User: My target is the reductase component of p-hydroxyphenylacetate 3-hydroxylase from Pseudomonadota, possibly just one domain of it: MTATVRAQPPTFSSDEFRDALGMFATGVTVVTARSAGGALVGLTANSFNSVSLDPPLVLWSLARSAASMAALSTGSHYAINILAASQKDLAERFATKDIDRWAEVVFSEGLGGAPVLVGAAASFECFNRSRYDEGDHVIFVGEVERCTHTPGASPLLFHGGRFYTEHPL

The starting design is a 76-residue minibinder: GELLDFVLDVLDDNDVEIYVFDFKTNEVAEYDKDDLKDLLEEDDDEVEDVQEYEDTNGNKYVTFWFGGKVFEVVLK

Predicted structure:
Amino acid sequence: MTATVRAQPPTFSSDEFRDALGMFATGVTVVTARSAGGALVGLTANSFNSVSLDPPLVLWSLARSAASMAALSTGSHYAINILAASQKDLAERFATKDIDRWAEVVFSEGLGGAPVLVGAAASFECFNRSRYDEGDHVIFVGEVERCTHTPGASPLLFHGGRFYTEHPL
Amino acid sequence: GELLDFVLDVLDDNDVEIYVFDFKTNEVAEYDKDDLKDLLEEDDDEVEDVQEYEDTNGNKYVTFWFGGKVFEVVLK
Repeated sequence: MTATVRAQPPTFSSDEFRDALGMFATGVTVVTARSAGGALVGLTANSFNSVSLDPPLVLWSLARSAASMAALSTGSHYAINILAASQKDLAERFATKDIDRWAEVVFSEGLGGAPVLVGAAASFECFNRSRYDEGDHVIFVGEVERCTHTPGASPLLFHGGRFYTEHPL
Repeated sequence: GELLDFVLDVLDDNDVEIYVFDFKTNEVAEYDKDDLKDLLEEDDDEVEDVQEYEDTNGNKYVTFWFGGKVFEVVLK
């Protein structure tokens, strides 16, 4: 019998960890879904990443305490909307608590009834393939059933707590 | 506790549809009201992270974690 190797306790604070994570520039997404019960939800997230080309898989993560957790866990589908630079207001809207996030938002009905935001730089319509409880977050793996992009769109970027757009080097 | 009593009251006071995701089985299912009440009253786990919200169509929802599962209760 061999002893289990385990992670050592961190030598850094949560604030130090967030600061380090913030050095990784990301795109900005709004994840949109309809729960099993029909609830319409959307939230801003920057944890999106690719996983596989065949099958076409993506991932993202959500805090266990998020108000939308049940909707994202029970729904059959969700859309990952990669925001364009012109959509900074949508990024802020879907990160704001205690408002009607969906007021005046333009969207189409996507696969499984999941909303797809109009004007996104790209969209991934995902089957809700897998959900993994990991620490204080749930990892979602989506199997992409439909994807689109807007040629020439400039993506909305996030780095160091601020929004940017691309500028080619 | 107070969260358990709140959820039990929601189930007693309303017609509901109940959906669950089970992180152990990785499955979504519908749940029967009486089965949920039995689970909540007999299991040693706690009700956590109770959320209430209303959509733009006036539908009301109560969601919570219990026993490695997340529940969505739709109030009719």

How does it sit?

Expert: It lays its strands against the target. Binder Phe21, Phe23 and Trp65 cover a patch that includes target Met69, Arg131 and Val138. Binder Thr63 and Val70 meet Ala70 on a target helix, while binder Tyr19, Tyr61 and Glu72 reach the target's Ser35 to Ala39 stretch. All structures and binding effects discussed here are computed, not measured.

User: What does F21L/F71Y do?

Expert: Binder Phe21 rests against target Ser73 and Arg131, and Phe71 grazes target Ala70. The mutant is predicted to bind much more weakly, so the start remains the working design. Both new residues keep those contacts, and binder Asn26 even gains hydrogen bonds to target Arg131, so the contacts don't explain the loss.

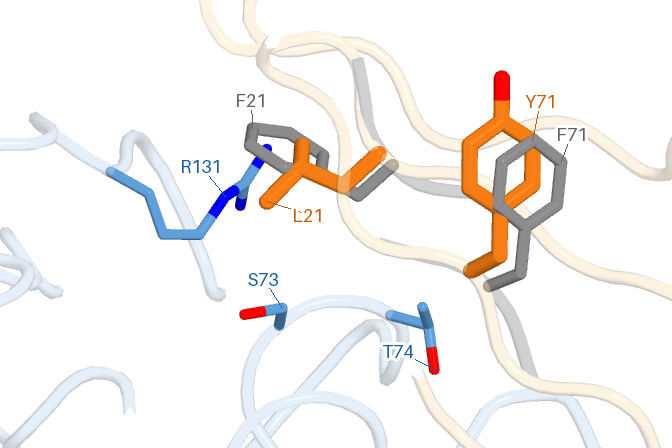
F21L/F71Y near target Ser73, Thr74 and Arg131, with old side chains gray, new ones orange and target residues blue. Throughout, dashed lines are the polar contacts of just the one model drawn; the description keeps to bonds found in a majority of the models.

User: And F23L/V70F?

Expert: Binder Phe23 lies against target Arg131, Asp133 and Val138, and Val70 against target Ala70. This is a far poorer predicted binder and is set aside. It has no reliable bound arrangement. Leucine may underfill one site, or phenylalanine may crowd the helix at the other.

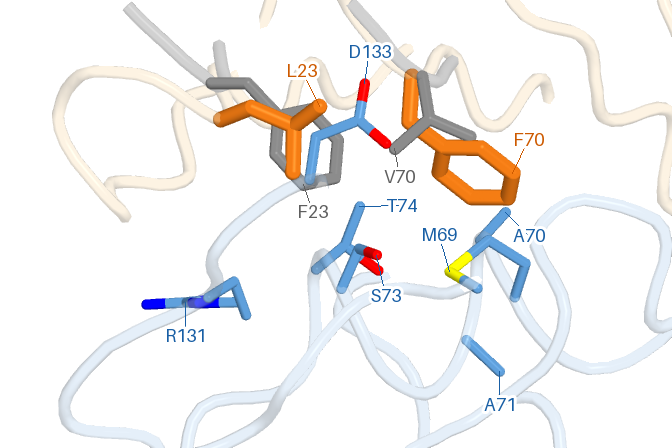
F23L/V70F overlaid on the working design's pose, near target Ala70, Arg131 and Asp133.

User: What about V28Y/E72L?

Expert: Binder Val28 touches target Thr74, while Glu72 hydrogen-bonds to target Ser35 and the Gly37 backbone. The pair is predicted to be strongly deleterious and is dropped. The mutant cannot be placed with confidence. Tyrosine may be too bulky, and leucine cannot make those bonds, but neither mutation is isolated.

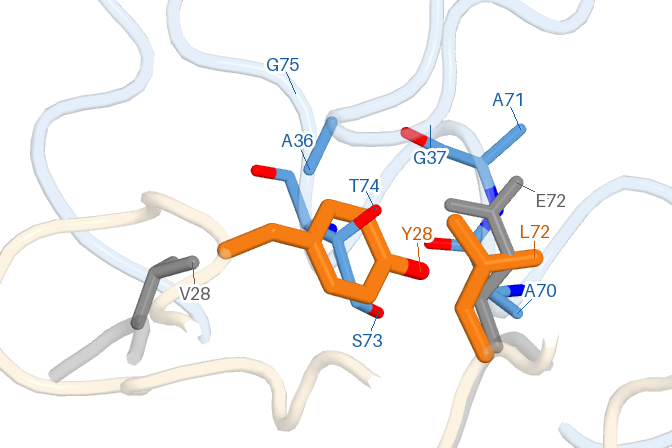
V28Y/E72L overlaid on the working design's pose, near target Gly37, Ala70 and Thr74.

User: How does N26Q/D49E fare?

Expert: Binder Asn26 only brushes target Arg129, Ser130 and Arg131, and Asp49 hardly reaches target Ser65. The mutant is predicted to bind more tightly and becomes the working design. Gln26 now meets target Ser130 and hydrogen-bonds to the Arg131 backbone, and Glu49 settles against target Ser65. Elsewhere, binder Phe23 reaches target Tyr132, binder Glu48 forms a salt bridge with target Arg64, and binder Gln51 bonds to the target's Ser65 backbone. Each mutation adds a methylene, probably letting similar polar chemistry reach further, though their shares are unknown.

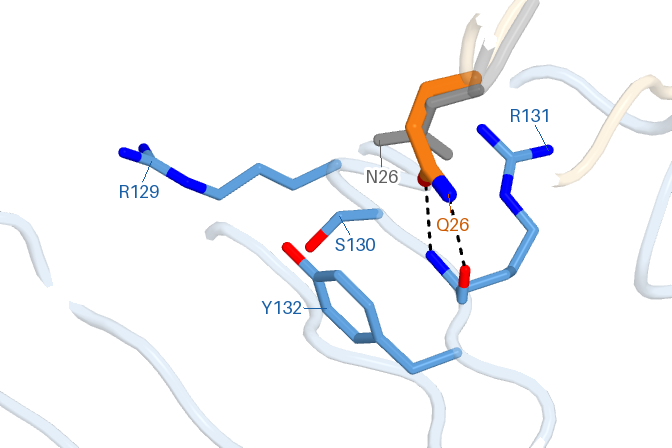
N26Q beside target Arg129, Ser130, Arg131 and Tyr132.

User: What happens with W65F/E72Y?

Expert: Binder Trp65 hydrogen-bonds to the target's Arg64 backbone and nestles among Arg64, Met69, Asp133 and Val138. Binder Glu72 still bonds to target Ser35 and Gly37. Predicted binding is much weaker, so the working design stands. No dependable complex emerges. Phenylalanine lacks tryptophan's ring NH and some of its surface, which may matter, as may the added bulk at 72.

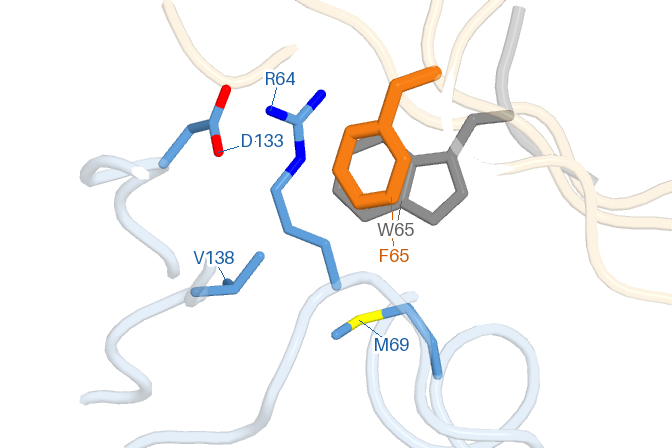
W65F among target Arg64, Met69, Asp133 and Val138.

User: And V20M/F21V?

Expert: Binder Val20 skims target Thr74, and Phe21 contacts target Ser73 and Arg131. This mutant is a poorer predicted binder and is not kept. Met20 makes no lasting contact, while Val21 keeps both partners and adds target Thr74. New hydrogen bonds appear elsewhere, but binder Phe23 loses target Tyr132 and binder Val28 loses target Thr74. The strands may seat less well, though the cause is unclear.

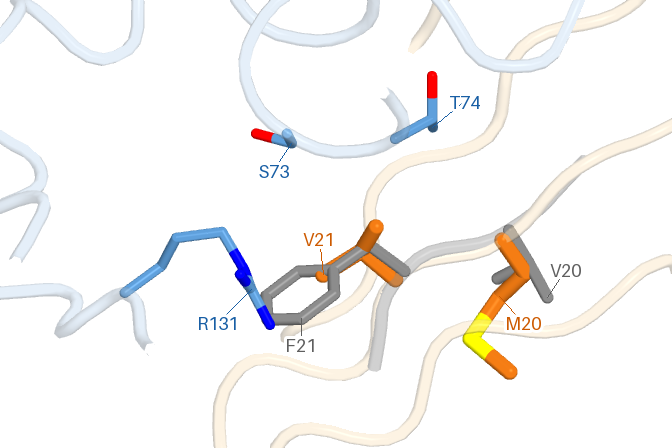
V20M/F21V near target Ser73, Thr74 and Arg131.

User: What does E49R/Y61I do?

Expert: Binder Glu49 leans on target Ser65, and Tyr61 on target Ala39. The combination is predicted to be highly deleterious and is discarded. Its placement is too uncertain to read contacts from. One possibility is that Arg49 is repelled by target Arg64 nearby.

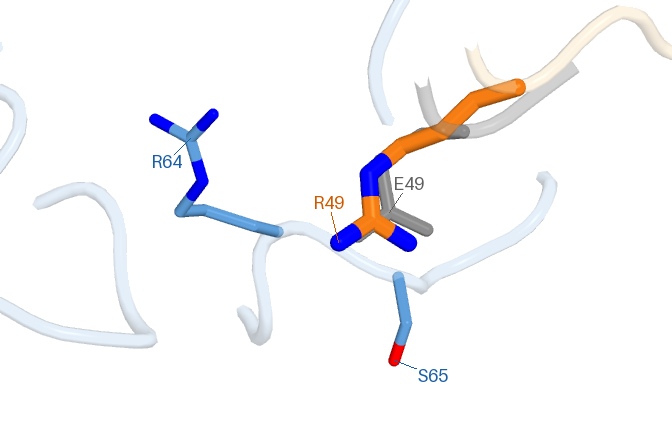
E49R beside target Arg64 and Ser65.

User: How about V20A/Q51H?

Expert: Binder Val20 has only its glancing contact with target Thr74. Gln51 bonds to the target's Ser65 backbone and touches Ala67. The result is a better predicted binder, and both mutations join the working design. Ala20 stays marginal, while His51 preserves the bond and covers target Ala66 as well as Ala67. A flat, polar ring plausibly suits this loop of small residues, although V20A may contribute.

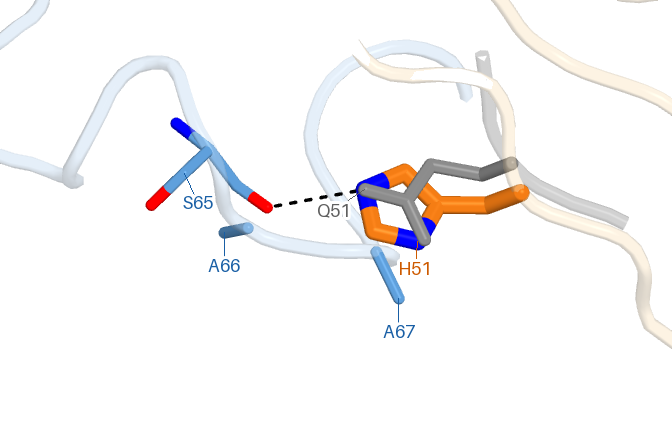
Q51H against target Ser65, Ala66 and Ala67.

User: And F21Y/V74L?

Expert: Binder Phe21 sits on target Ser73 and Arg131, and Val74 just brushes target Gly37. The mutant is predicted to bind more weakly, so neither mutation is kept. Those contacts persist, and Tyr21 adds a hydrogen bond to the target's Arg131 backbone. Nothing in the contacts accounts for the decline.

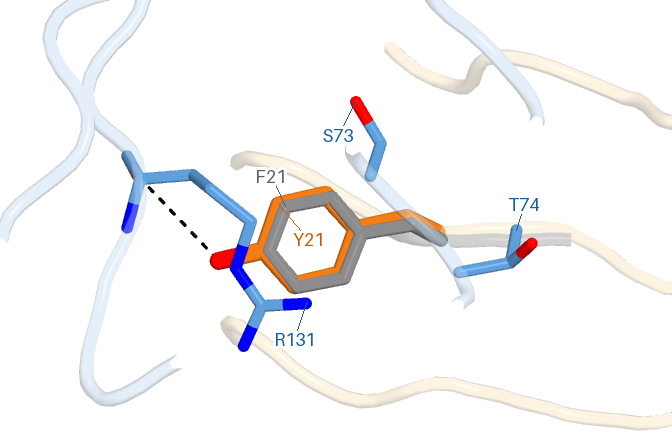
F21Y near target Ser73, Thr74 and Arg131.

User: What does Y19F do?

Expert: Binder Tyr19 lies over target Ala36 and Gly37. The mutation is predicted to be about neutral, and the working design retains tyrosine. Phe19 covers the same residues, suggesting that the hydroxyl adds little.

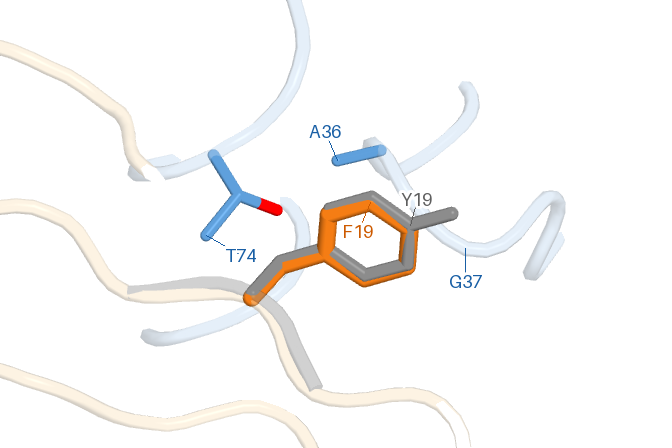
Y19F near target Ala36, Gly37 and Thr74.

User: What about Y61V?

Expert: Binder Tyr61 touches target Ala39 and hydrogen-bonds to its backbone. This mutation is predicted to be beneficial and is carried forward. Val61 has no persistent target contact, but binder Asp55 now meets target Ala39, and binder Thr56 lies against target Leu40 and bonds to its backbone. Meanwhile, binder Tyr19 leaves target Gly37, and binder Glu72 loses its bonds to target Ser35 and Gly37. Removing the large ring seems to let the neighboring binder loop approach, outweighing those losses.

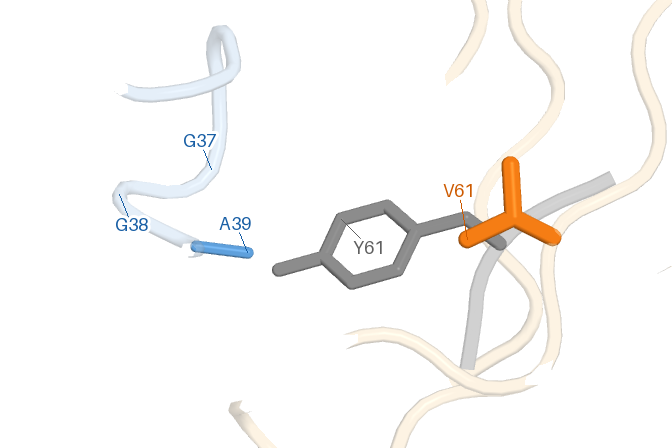
Y61V beside target Gly37, Gly38 and Ala39.

User: How does F21L/F23R fare?

Expert: Binder Phe21 meets target Ser73 and Arg131, and Phe23 covers target Arg131, Asp133 and Val138. Predicted binding weakens sharply, leaving the working design unchanged. Leu21 keeps its partners. Arg23 forms a salt bridge with target Asp133 but sits near the positive target Arg64, and binder Trp65 loses its backbone bond there. Repulsion and lost hydrophobic packing probably outweigh the bridge, though F21L may share the blame.

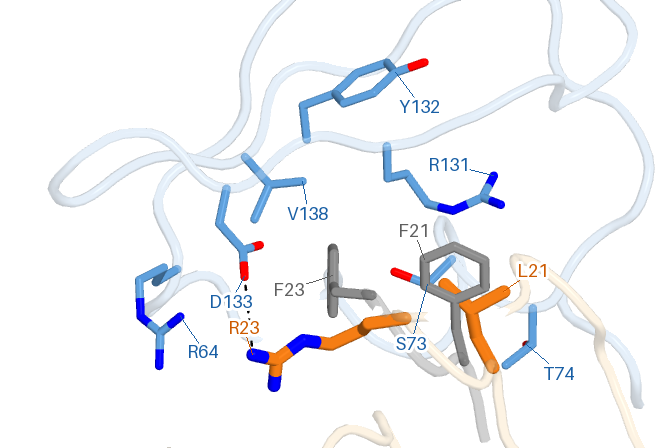
F21L/F23R near target Arg64, Ser73, Arg131, Asp133 and Val138.

User: And F21A?

Expert: Binder Phe21 again starts against target Ser73 and Arg131. Predicted binding is essentially unchanged, and phenylalanine stays. Ala21 touches only target Ser73, while binder Gln26 gains hydrogen bonds to target Arg131, perhaps compensating for contacts lost here and elsewhere. The ring appears dispensable in this design, so lost bulk alone is a poor explanation for the earlier results at 21.

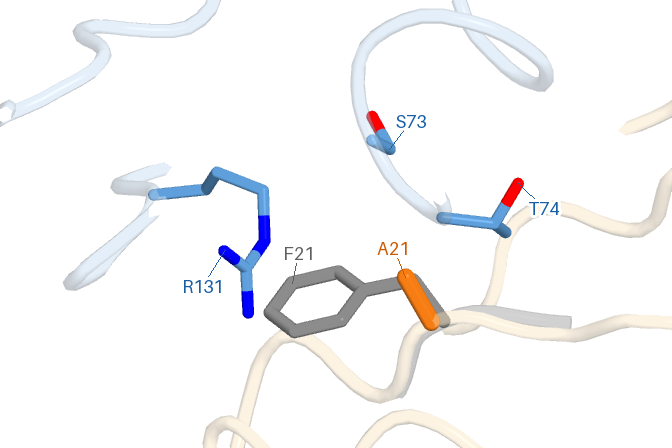
F21A near target Ser73, Thr74 and Arg131.

User: What happens with A20K/V70E?

Expert: Binder Ala20 scarcely reaches target Thr74, and Val70 presses against target Ala70. The mutant is a much poorer predicted binder and is dropped, with no trustworthy bound structure to inspect. Burying glutamate against an alanine methyl would probably be costly, but the lysine could also be responsible.

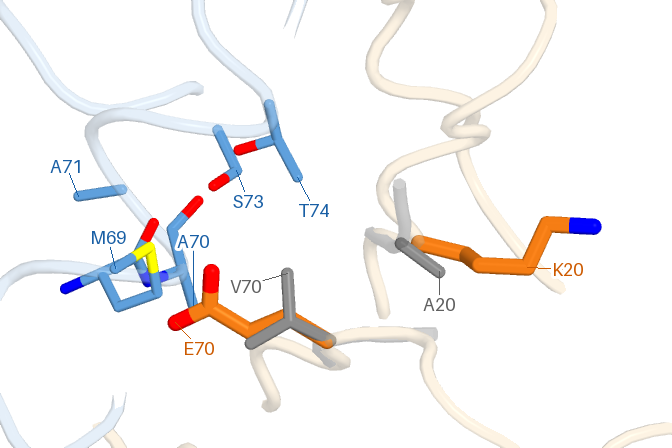
A20K/V70E overlaid on the working design's pose, near target Met69, Ala70 and Thr74.

User: What about H51R/W65R?

Expert: Binder His51 bonds to the target's Ser65 backbone and covers Ala66 and Ala67. Binder Trp65 bonds to the target's Arg64 backbone and contacts Arg64, Met69, Asp133 and Val138. The pair is predicted to be deleterious and is not adopted. Arg51 keeps its bond but leaves both alanines. Arg65 pairs with target Asp133, yet gives up target Met69, Val138 and the backbone bond, and brings like charge near target Arg64. New salt bridges, including one from binder Glu49 to target Arg64, apparently cannot replace the lost packing.

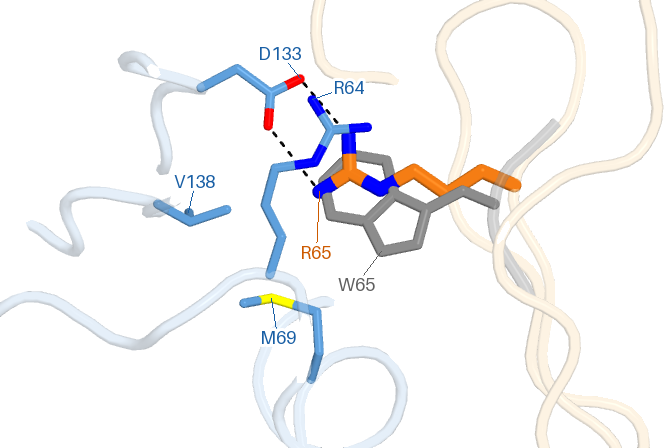
W65R among target Arg64, Met69, Asp133 and Val138.

User: And V28K?

Expert: Binder Val28 rests on target Thr74. The mutant is predicted to bind more weakly, so valine stays. Lys28 still touches that threonine and bonds to its backbone, but binder Tyr19 loses target Thr74 and binder Glu72 loses target Ala70. The long, charged side chain may disturb the fit along the helix.

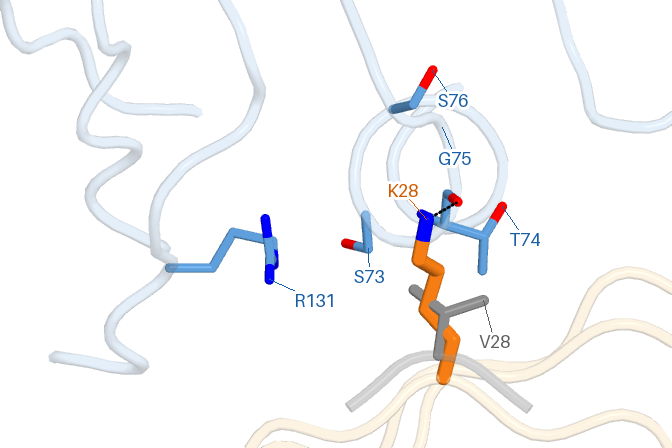
V28K near target Ser73, Thr74, Gly75 and Ser76.

User: Which design comes out best overall?

Expert: The one carrying V20A/N26Q/D49E/Q51H/Y61V. It is predicted to bind far more tightly than the start, with a confidently modelled interface. Its sequence is: GELLDFVLDVLDDNDVEIYAFDFKTQEVAEYDKDDLKDLLEEDDDEVEEVHEYEDTNGNKVVTFWFGGKVFEVVLK

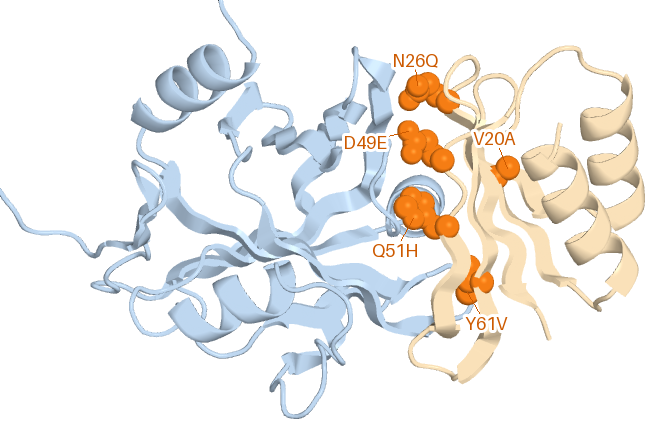
The whole final complex, with the target pale blue, the binder pale orange and side chains that differ from the start as orange spheres.

User: What does this target want from a binder?

Expert: The predictions favor a hydrophobic center: binder Phe23 and Trp65 on the patch around target Val138, and compact valines at binder 70 and 28 against target Ala70 and Thr74. Of these, only position 28 is tested alone, so the others' roles are inferred from paired mutations.

Around that center, they favor polar residues that reach the target backbone, as binder Gln26 and His51 do, and glutamates at binder 48 and 49 near target Arg64 and Ser65. A small side chain at binder 61 appears to let the neighboring loop meet target Ala39 and Leu40. The binder's Tyr19 hydroxyl and Phe21 ring look optional.

They disfavor mutants that put charge at binder 23, 28, 65 or 70, large rings at 28 or 70, or arginine near target Arg64. An extra hydrogen bond or salt bridge does not ensure tighter predicted binding, especially when it costs packing.